Student: What stands out at this site is an arginine on one of the target's helices, facing a binder loop that carries acids. The target is an acyl-homoserine-lactone synthase from unclassified Mesorhizobium, one of the enzymes that make bacterial quorum-sensing signals. The binder is a nanobody. Here are the sequences.
Target: MRHEIYVDERGWHELRRPNSREIDPFDTPEAIHLLGIQPGRGVVAGSRLVPSLSPHLMSEIFPQLAEGGVPRRADIYEWTRFFVARDSREPGRPCQAAGVIYCGILEFCIQRGIGNLTIVCEDYWFDRLASIGWCPKQLGSSFKCDDMTIIGVMVDVGPSALAATRQFYRITDPVLWAETPIKRLA
Starting binder: QVKLEESGGGSVQAGGSLRLSCAASGHTSSILAMGWFRQVPGKEREGVARIDTIDGITWYADSVRDRFTISQDNAKNTVYLQMNSLKLEDTAIYYCTLKLPRSPYGFVGYSVWGQGTQVTVSS

A model of the two together, with the target as the first chain:
């Protein structure tokens, strides 16, 4: 089954604003939304990347997670808002919808020259990211909040991580489909 | 709008087994993970086991690793905790939990809690 990742740098979050009771402060014009689309089903997965040089979740809310300071570089983005639609999940085996969005993120990062992602996540994500070859490194001590243990992580995103992720999910073809040409970066 | 119903608690002698069940109902489409915490009266709650709803990746506290097994029935939105080789120190109130996404945080959720079920291990 083939999935395609749609990159929308502006369109999706603007449609949500008129009727939303909740405003996400990090859905800025600089935010990049990746959407996993399955023909006949629509959107089955998604994520958001925010430049580390712009205000983002770690810098504005959880700076204590980075003992050496919050990473800020043109080639570092923050990864947030990961989801997989319930009816597309496959507990107990590699989930194709998750694999497509992971491969899409990696393909996008390689094309844009993004070498690392930062993540504010619960601690159990560390082993999950390691299991798919993203080589996570914890940026500081954990932070306990209510019933959560939250960590800041940096992962490597490049050809090695893409190859490992493709192998784990058995995804052989590129998944990134861009309606907007990549040359917009120039 | 998500409700949890736990079952399967009770009393057992040390070395015995119990199986806890937790069924989720309501708006379950966005659940990130399901799992179990436990609490001894007067102490902080501690995580016991967790299962990711996406790939089924599991986590266990060191104190229960290799004795407890968490599993999921997708069709029923139900998670199970098989507890084997029970010890006196496993006596606690066991809470089923699930994680729902917070709007801007994707990888950080908030918990919905069950009512709790007592597990008592005696010698």
């Amino acid at each position: 089954m083939r999935h395609e990742i749609y990159v929308d740098e502006r369109g999706w979050h603007e449609l949500r604003r008129p009727n939303s009771r909740e405003i996400d402060p990090f859905d800025t014009p600089e935010a990049i939304h990746l959407l996993g689309i399955q023909p006949g089903r629509g959107v089955v997965a998604g994520s958001r990347l925010v430049p580390s040089l712009s205000p983002h979740l770690m810098s504005e809310i959880f700076p204590q997670l980075a003992e050496g300071g919050v990473p800020r570089r043109a080639d570092i983005y923050e990864w947030t808002r990961f989801f997989v639609a319930r009816d597309s999940r496959e507990p107990g085996r590699p989930c194709q919808a998750a694999g497509v969005i992971y491969c899409g993120i990696l393909e996008f990062c390689i094309q844009r020259g993004i070498g690392n992602l930062t993540i504010v996540c619960e601690d159990y994500w560390f082993d999950r990211l390691a299991s798919i070859g993203w080589c996570p490194k914890q940026l500081g001590s954990s932070f306990k909040c209510d019933d959560m243990t939250i960590i800041g992580v940096m992962v490597d995103v490049g050809p090695s991580a893409l190859a490992a992720t493709r192998q784990f999910y058995r995804i052989t073809d590129p998944v990134l489909w861009a309606e907007t040409p990549i040359k917009r970066l120039a | 709008q998500v409700k949890l119903e736990e079952s399967g608690g009770g009393s057992v002698q040390a070395g015995g087994s119990l199986r806890l069940s937790c069924a989720a109902s309501g708006h379950t489409s966005s659940i990130l993970a399901m799992g179990w915490f436990r609490q001894v009266p007067g102490k902080e709650r501690e995580g016991v086991a967790r299962i990711d709803t996406i790939d089924g990746i599991t986590w266990y506290a060191d104190s229960v690793r290799d004795r407890f097994t968490i599993s999921q029935d997708n069709a029923k939105n139900t998670v199970y905790l098989q507890m084997n080789s029970l010890k006196l120190e496993d006596t606690a109130i066991y809470y089923c939990t699930l994680k729902l996404p917070r709007s801007p945080y994707g990888f950080v959720g908030y918990s919905v809690w069950g009512q709790g079920t007592q597990v008592t291990v005696s010698s």
Which arginine is it, and what surrounds it?

Tutor: It is the target's Arg128, and the binder's Asp52, in CDR2, forms a salt bridge with it. Nearby, the binder's CDR3 lies along a target strand region rich in greasy side chains, including Phe82 and Cys121, with the acids Glu122 and Asp147 close by. Residues are counted straight along each chain, not by an antibody scheme. Nothing here comes from a lab: the structures are computed, and each effect is called from how a structure prediction model scores the interface.

Student: Start with CDR3, then. Gly106Met replaces a glycine that only grazes the target's Arg81 and Phe82. What does the methionine do?

Tutor: Computed binding stays about level, so the start remains the best design so far. Met106 now rests against the target's Phe82 and Phe83, a sensible place for a greasy side chain. Elsewhere, though, the binder's Asn77 loses its hydrogen bond to Arg86 and Lys99 its salt bridge with Asp147, which may offset the gain.

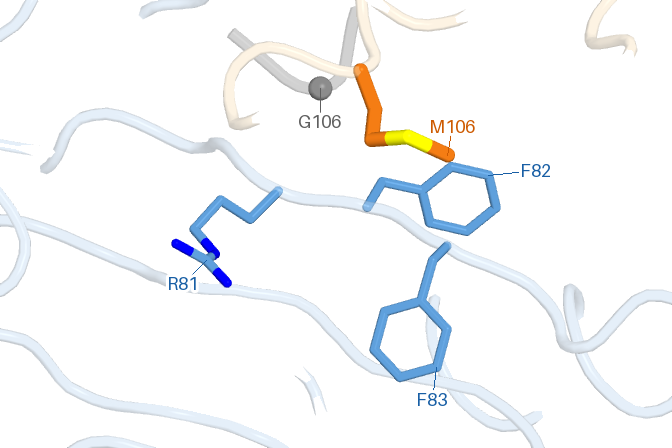
Gly106Met, with the old side chain in gray, the new one in orange and the target's Arg81, Phe82 and Phe83 in blue. Each close-up shows one of several predicted models, with close polar atoms joined by dashes; the description keeps to bonds found in a majority of the models.

Student: Now CDR2. Asp55 pairs backbone to backbone with the target's Gly92, touches Cys95 and hydrogen-bonds to Tyr169. What if it becomes tryptophan, Asp55Trp?

Tutor: That mutation is predicted to diminish binding, and the start stays in place. The model finds no placement of the binder it can trust, so the new contacts can't be read. A likely reason is that tryptophan is large and uncharged, and can't stand in for a small acid.

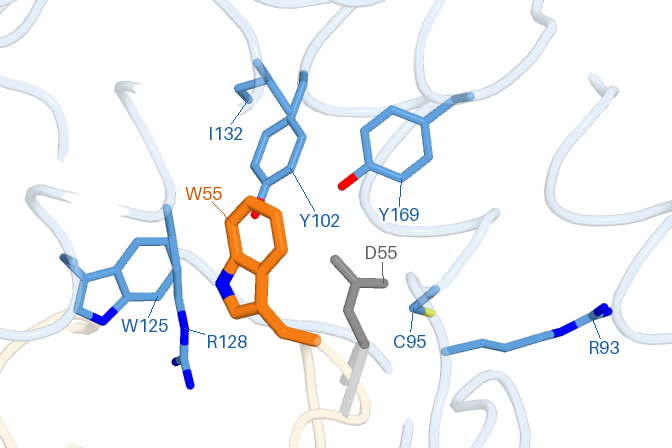
Asp55Trp, shown with the target's Arg93, Cys95, Tyr102, Trp125, Arg128, Ile132 and Tyr169.

Student: And Asp55Lys, at the same position with the same old contacts? Lysine is at least charged.

Tutor: Computed binding goes down here too, and the start is kept. Again no dependable pose emerges. Lysine's charge is the opposite of aspartate's, and the target has arginines nearby, Arg93 and Arg128, so repulsion is a reasonable inference. Both replacements remove the acid.

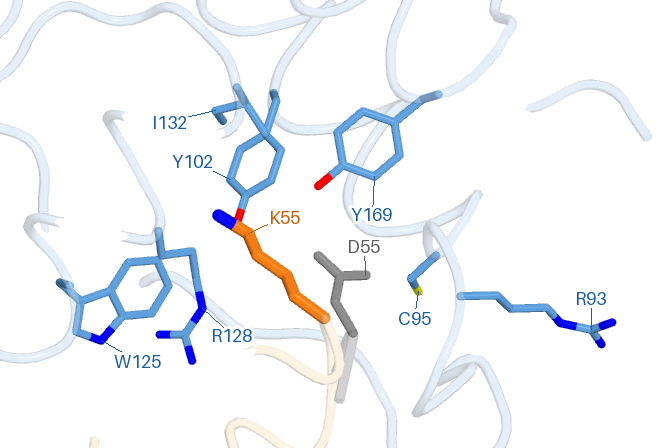
Asp55Lys, laid onto the earlier design's pose, with the target's Arg93, Cys95, Tyr102, Trp125, Arg128, Ile132 and Tyr169.

Student: The next variant changes three CDR2 residues at once: Thr53Trp+Ile54Leu+Gly56Val. Thr53 hydrogen-bonds to the target's Arg89. Ile54 sits against Phe82, Val84, Arg89 and Cys95 and pairs by backbone with Glu90. Gly56 only brushes Pro91 and Gly92. Where does that lead?

Tutor: Nowhere much: predicted binding is about the same, and the start is still the best design so far. Trp53 lies against Arg89, Leu54 keeps its greasy neighbors and adds Arg128, and Val56 meets Gly92 and Arg93. The binder's Asp55 also gains a salt bridge with Arg128, while Lys99 loses its own with Asp147. Gains and losses may cancel, but the three mutations can't be told apart.

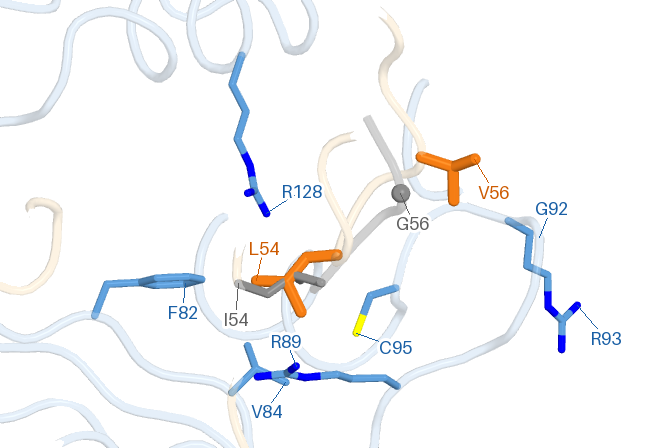
Ile54Leu and Gly56Val, with the target's Phe82, Val84, Arg89, Gly92, Arg93, Cys95 and Arg128.

Student: Back to CDR3. Phe107 is surrounded by the target's Trp79, Thr80, Phe82, Ile119, Cys121 and Trp125, and its backbone pairs with Glu122. What does Phe107Asn do?

Tutor: It is expected to hurt, and the start carries on. The model no longer settles on a trustworthy pose. Asparagine is smaller and polar, so it probably can't replace an aromatic ring among so many greasy and aromatic neighbors.

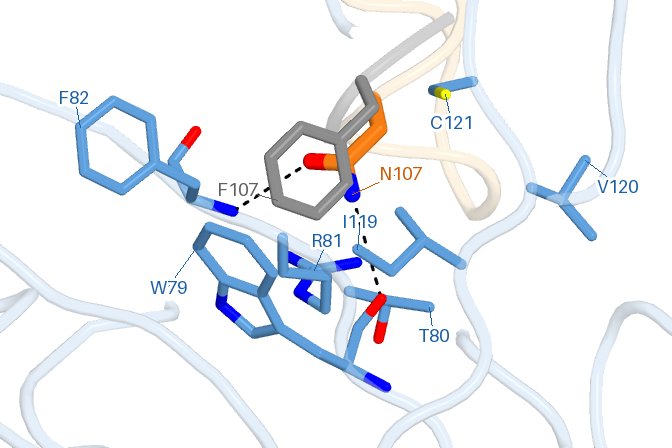
Phe107Asn, with the target's Trp79, Thr80, Arg81, Phe82, Ile119, Val120 and Cys121.

Student: Next is another triple, Ile54Leu+Gly106Met+Val108Thr. On the start, Ile54 and Gly106 have the contacts we've described, and Val108, also in CDR3, rests against the target's Val120 and Cys121. Does this combination differ from its parts?

Tutor: It is predicted to boost binding, and it becomes the best design so far. The binder shifts its placement. Leu54 now touches Phe82, Val84, Arg89, Cys95, Ala98 and Arg128. Met106 pairs by backbone with Phe82, bonds through its backbone to Trp125, and covers Phe82, Phe83, Val84 and Arg89. Thr108 meets Cys121, Glu122 and Met148. Wider greasy contact is a plausible cause, but the three mutations arrive together, so none can claim the credit.

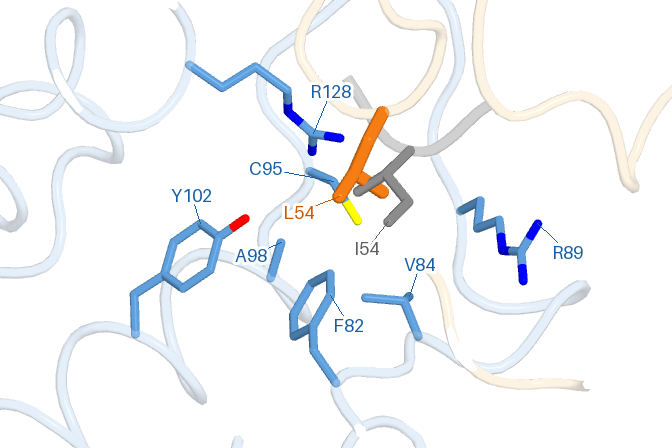
Ile54Leu, with the target's Phe82, Val84, Arg89, Cys95, Ala98, Tyr102 and Arg128.

Student: In that new pose Thr53 only skims the target's Pro91. We've seen tryptophan there in company; what about Thr53Trp alone?

Tutor: Alone, on this background, it is expected to help, and the variant is carried forward. Trp53 now lies against Pro91, and a flat aromatic ring commonly suits a proline. One contact disappears elsewhere, the binder's Arg102 salt bridge with Asp147, evidently without cancelling the gain.

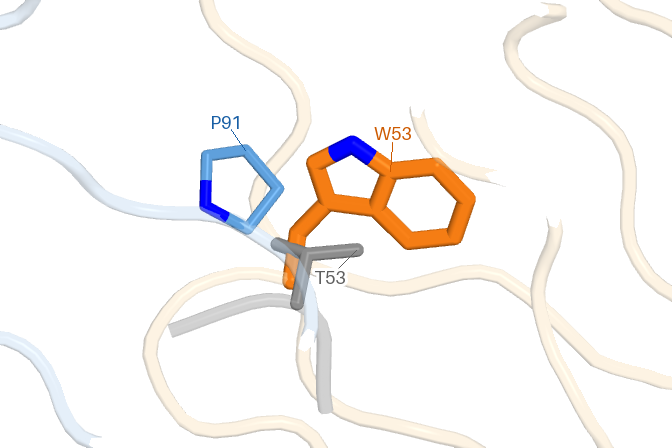
Thr53Trp, with the target's Pro91.

Student: A little further along CDR2, Thr58 hardly meets the target at all, just the edge of Asp127. What happens with Thr58Gly?

Tutor: Computed binding goes up by a large margin, and this variant becomes the best design so far. Yet Gly58 touches Asp127 no more than threonine did. The changes appear elsewhere in the binder: Arg45 bonds through its backbone to Lys144, Asp52 now also rests against Tyr124, and Trp59 hydrogen-bonds to the backbone of Asp123. Losing a side chain may let the loop settle differently, but the contacts don't really explain so large an effect.

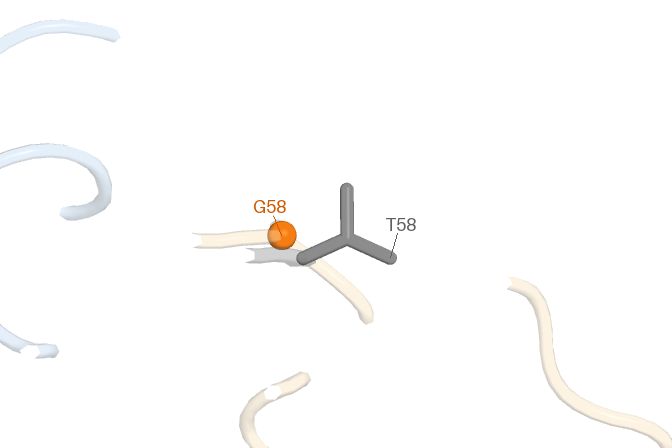
Thr58Gly, where no target residue lies close enough to be drawn.

Student: Leu54 now lies against the target's Phe82, Val84, Arg89, Cys95, Ala98 and Arg128. Methionine is greasy too, so how does Leu54Met fare?

Tutor: It is predicted to diminish binding severely, so Leu54 is kept. Met54 reaches only Val84, Cys95 and Arg128, losing Phe82, Arg89 and Ala98. Being greasy is apparently not enough here; the side chain's shape seems to matter as well.

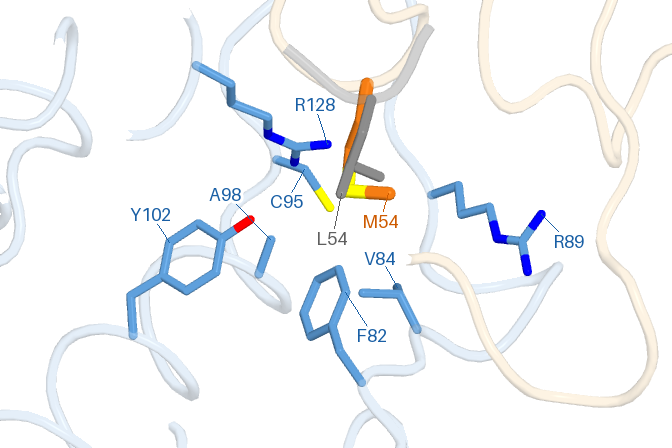
Leu54Met, with the target's Phe82, Val84, Arg89, Cys95, Ala98, Tyr102 and Arg128.

Student: Then a variant spanning two loops: Arg50Ile+Trp59Lys+Gly109Val. In CDR2, Arg50 has a salt bridge with the target's Asp123 and lies against Tyr124, while Trp59 bonds to the backbone of Asp123 and touches Asp123, Tyr124 and Asp127. In CDR3, Gly109 bonds through its backbone to Glu122. What comes of changing all three?

Tutor: Computed binding falls steeply, and the best design so far is unchanged. No reliable pose remains, so there are no new contacts to compare. Isoleucine can't form Arg50's salt bridge, which may be part of the trouble, but the variant doesn't show which mutation does the damage.

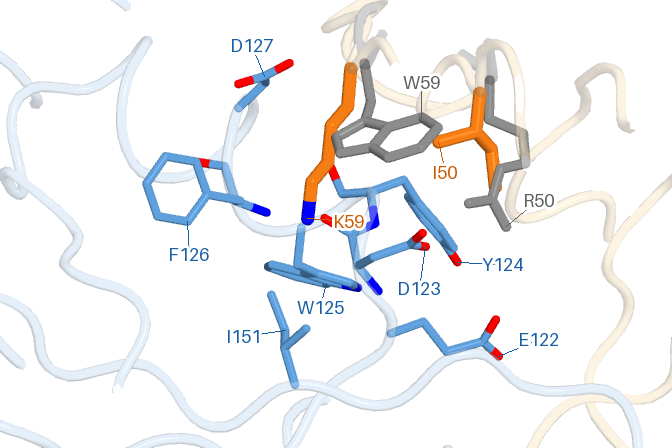
Trp59Lys and Arg50Ile, laid onto the earlier design's pose, with the target's Glu122, Asp123, Tyr124, Trp125, Phe126, Asp127 and Ile151.

Student: Another triple: Leu32Val+Ile57Leu+Tyr105Asp. Leu32, in CDR1, just reaches the target's Arg89 and Tyr124. Ile57, in CDR2, sits against Arg128, Ser131 and Phe168. Tyr105, in CDR3, hydrogen-bonds to Arg81 and rests against it and Phe83. What is the result?

Tutor: The combination is expected to hurt badly, and it is set aside. Val32 keeps the same faint contacts, Leu57 loses Arg128, and Asp105 holds on to Arg81, now bonding to its backbone, but no longer meets Phe83. Aspartate has no ring to offer that phenylalanine, a possible factor, though the blame can't be divided among the three.

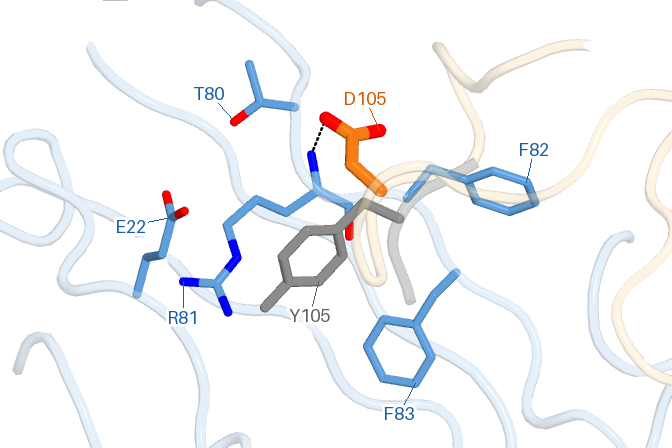
Tyr105Asp, with the target's Glu22, Thr80, Arg81, Phe82 and Phe83.

Student: Near the end of CDR3, Ser111 rests against the target's Asp147. Ser111Arg would put a positive charge beside that acid. Does it?

Tutor: Not in any way the model can show: binding is predicted to drop sharply, no confident placement is found, and Ser111 stays. The charges look compatible on paper, so the size of arginine is the likelier problem, though that is only an inference.

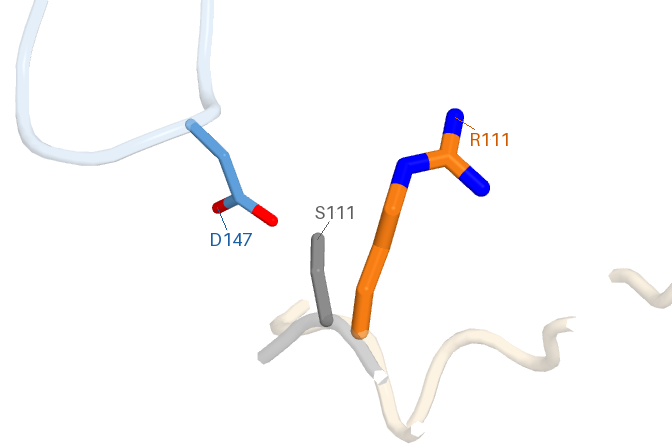
Ser111Arg, with the target's Asp147.

Student: Let's return to the arginine we began with. Asp52 forms its salt bridge with the target's Arg128 and also touches Tyr124. What does Asp52Leu change?

Tutor: Computed binding goes down, and Asp52 is retained. Leu52 still lies against both Tyr124 and Arg128, but the salt bridge is gone, since leucine carries no charge. That loss is the simplest explanation, although the binder's Glu44 also loses a salt bridge, with Lys144.

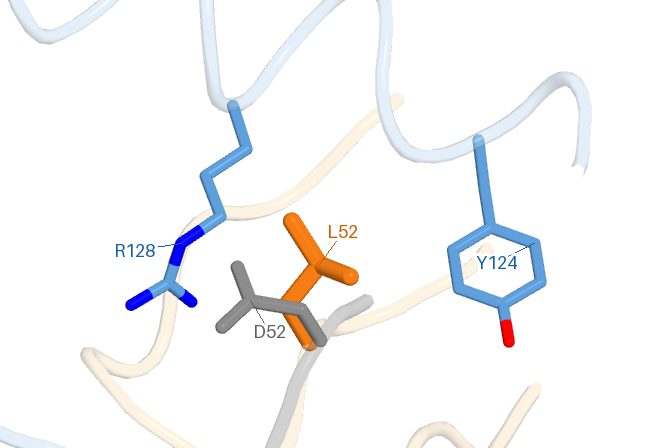
Asp52Leu, with the target's Tyr124 and Arg128.

Student: Now Ser30Thr+Leu32Ile+Ser111Arg. Ser30, in CDR1, just meets the target's Arg86 and Arg89; Leu32 and Ser111 have the contacts given before. Does arginine at 111 behave differently in this company?

Tutor: This time there is a readable pose, but the variant is still predicted to diminish binding, and the best design so far stands. Thr30 hydrogen-bonds to the backbone of Val84, Ala85 and Arg86, and Ile32 rests against Tyr124. Arg111, however, scarcely meets Asp147, and Glu44 loses its salt bridge with Lys144. Fewer charge pairs might explain the drop, but the three mutations can't be separated here.

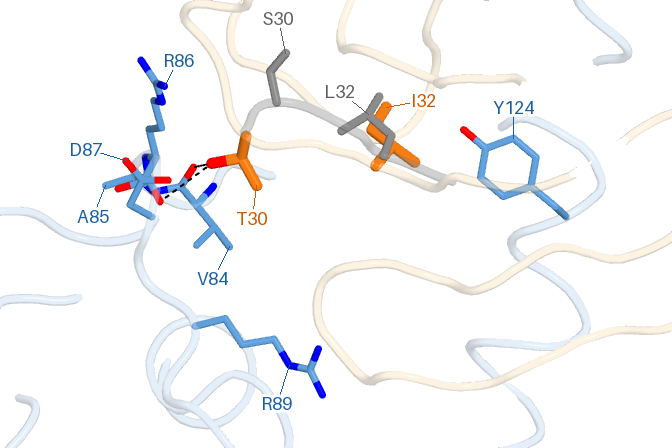
Ser30Thr and Leu32Ile, with the target's Val84, Ala85, Arg86, Asp87, Arg89 and Tyr124.

Student: Met106 came in as part of a triple. In the best design so far it pairs by backbone with the target's Phe82, bonds through its backbone to Trp125, and covers Phe82, Phe83, Val84 and Arg89. What does Met106Ser tell us?

Tutor: It is expected to hurt, so methionine stays. Ser106 keeps both backbone bonds but touches only Phe82, leaving Phe83, Val84 and Arg89 uncovered. A small polar side chain offers little to greasy neighbors, which probably accounts for the loss.

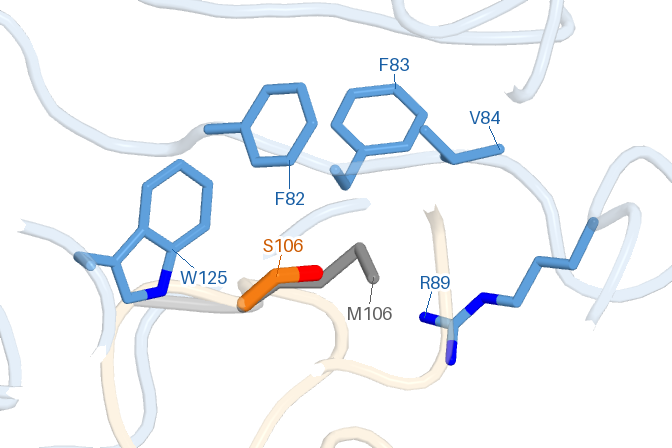
Met106Ser, with the target's Phe82, Phe83, Val84, Arg89 and Trp125.

Student: Leu32 has changed only in company so far. What about Leu32Ile by itself, with the old side chain just reaching the target's Arg89 and Tyr124?

Tutor: Even this small swap sends computed binding down, and Leu32 remains. Ile32 has the same slight contacts as leucine. The one recorded difference is at Trp59, which loses its hydrogen bond to the backbone of Asp123. Why a change at 32 should matter there isn't clear from the contacts.

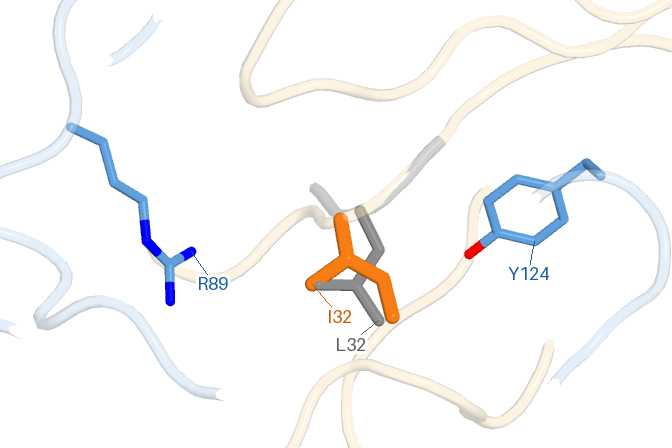
Leu32Ile, with the target's Arg89 and Tyr124.

Student: And Ser111Tyr? The serine's only contact is the target's Asp147, and tyrosine could reach further.

Tutor: It does reach further, yet predicted binding falls sharply, and Ser111 is kept. Tyr111 hydrogen-bonds to Glu122 and lies against Glu122, Asp147 and Met148. Meanwhile Lys99 loses its bond to the backbone of Asp147, and Tyr105 loses both its bond to Arg81 and its contact with Phe83. Perhaps the larger side chain disturbs the rest of CDR3.

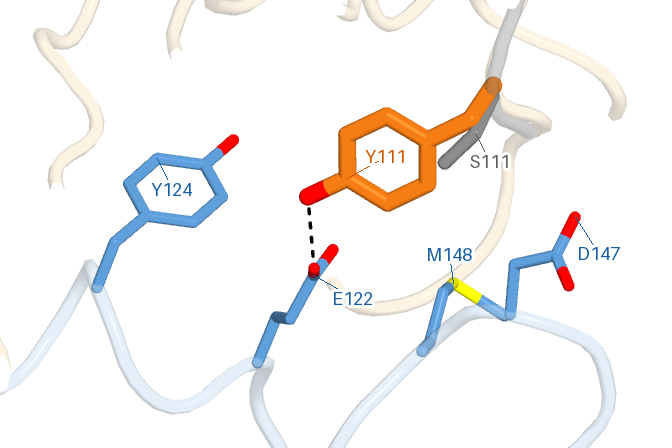
Ser111Tyr, with the target's Glu122, Tyr124, Asp147 and Met148.

Student: So which design finishes on top, and what does it carry?

Tutor: The Thr58Gly variant. Relative to the start it carries Thr53Trp+Ile54Leu+Thr58Gly+Gly106Met+Val108Thr, and its predicted binding is far better.
Final binder: QVKLEESGGGSVQAGGSLRLSCAASGHTSSILAMGWFRQVPGKEREGVARIDWLDGIGWYADSVRDRFTISQDNAKNTVYLQMNSLKLEDTAIYYCTLKLPRSPYMFTGYSVWGQGTQVTVSS

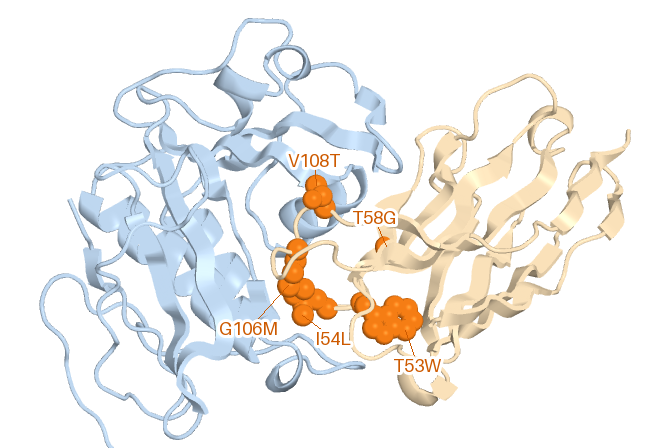
The whole final complex, target in pale blue and binder in pale orange, with the side chains that differ from the start as orange spheres.

Student: What, then, does this target want from a binder?

Tutor: The predictions favor a greasy center with charges placed around it. At 107, keep phenylalanine for the pocket around Trp79, Phe82 and Trp125; polar asparagine is disfavored. At 106, methionine does better than serine beside Phe82 and Phe83, though its advantage over the original glycine is never shown alone. At 54, leucine is strongly preferred to methionine, while its edge over isoleucine is seen only in combination.

In CDR2, keep acids at 52 and 55, close to Arg128; leucine at 52, and tryptophan or lysine at 55, are all expected to hurt. Tryptophan at 53 helps against Pro91 in the shifted pose. Glycine at 58 helps most of all, for reasons the contacts leave open.

Keep 111 small: tyrosine and arginine both lose out, even beside an inviting acid. Keep leucine at 32, where even isoleucine costs something. Arg50, Trp59, Gly109 and Tyr105 look worth preserving for their contacts, but they were changed only in groups, so their separate worth is unsettled, as is that of threonine at 108. Above all, avoid trading away an acid near Arg128 or a greasy side chain near Phe82, and don't assume that more contacts mean stronger predicted binding.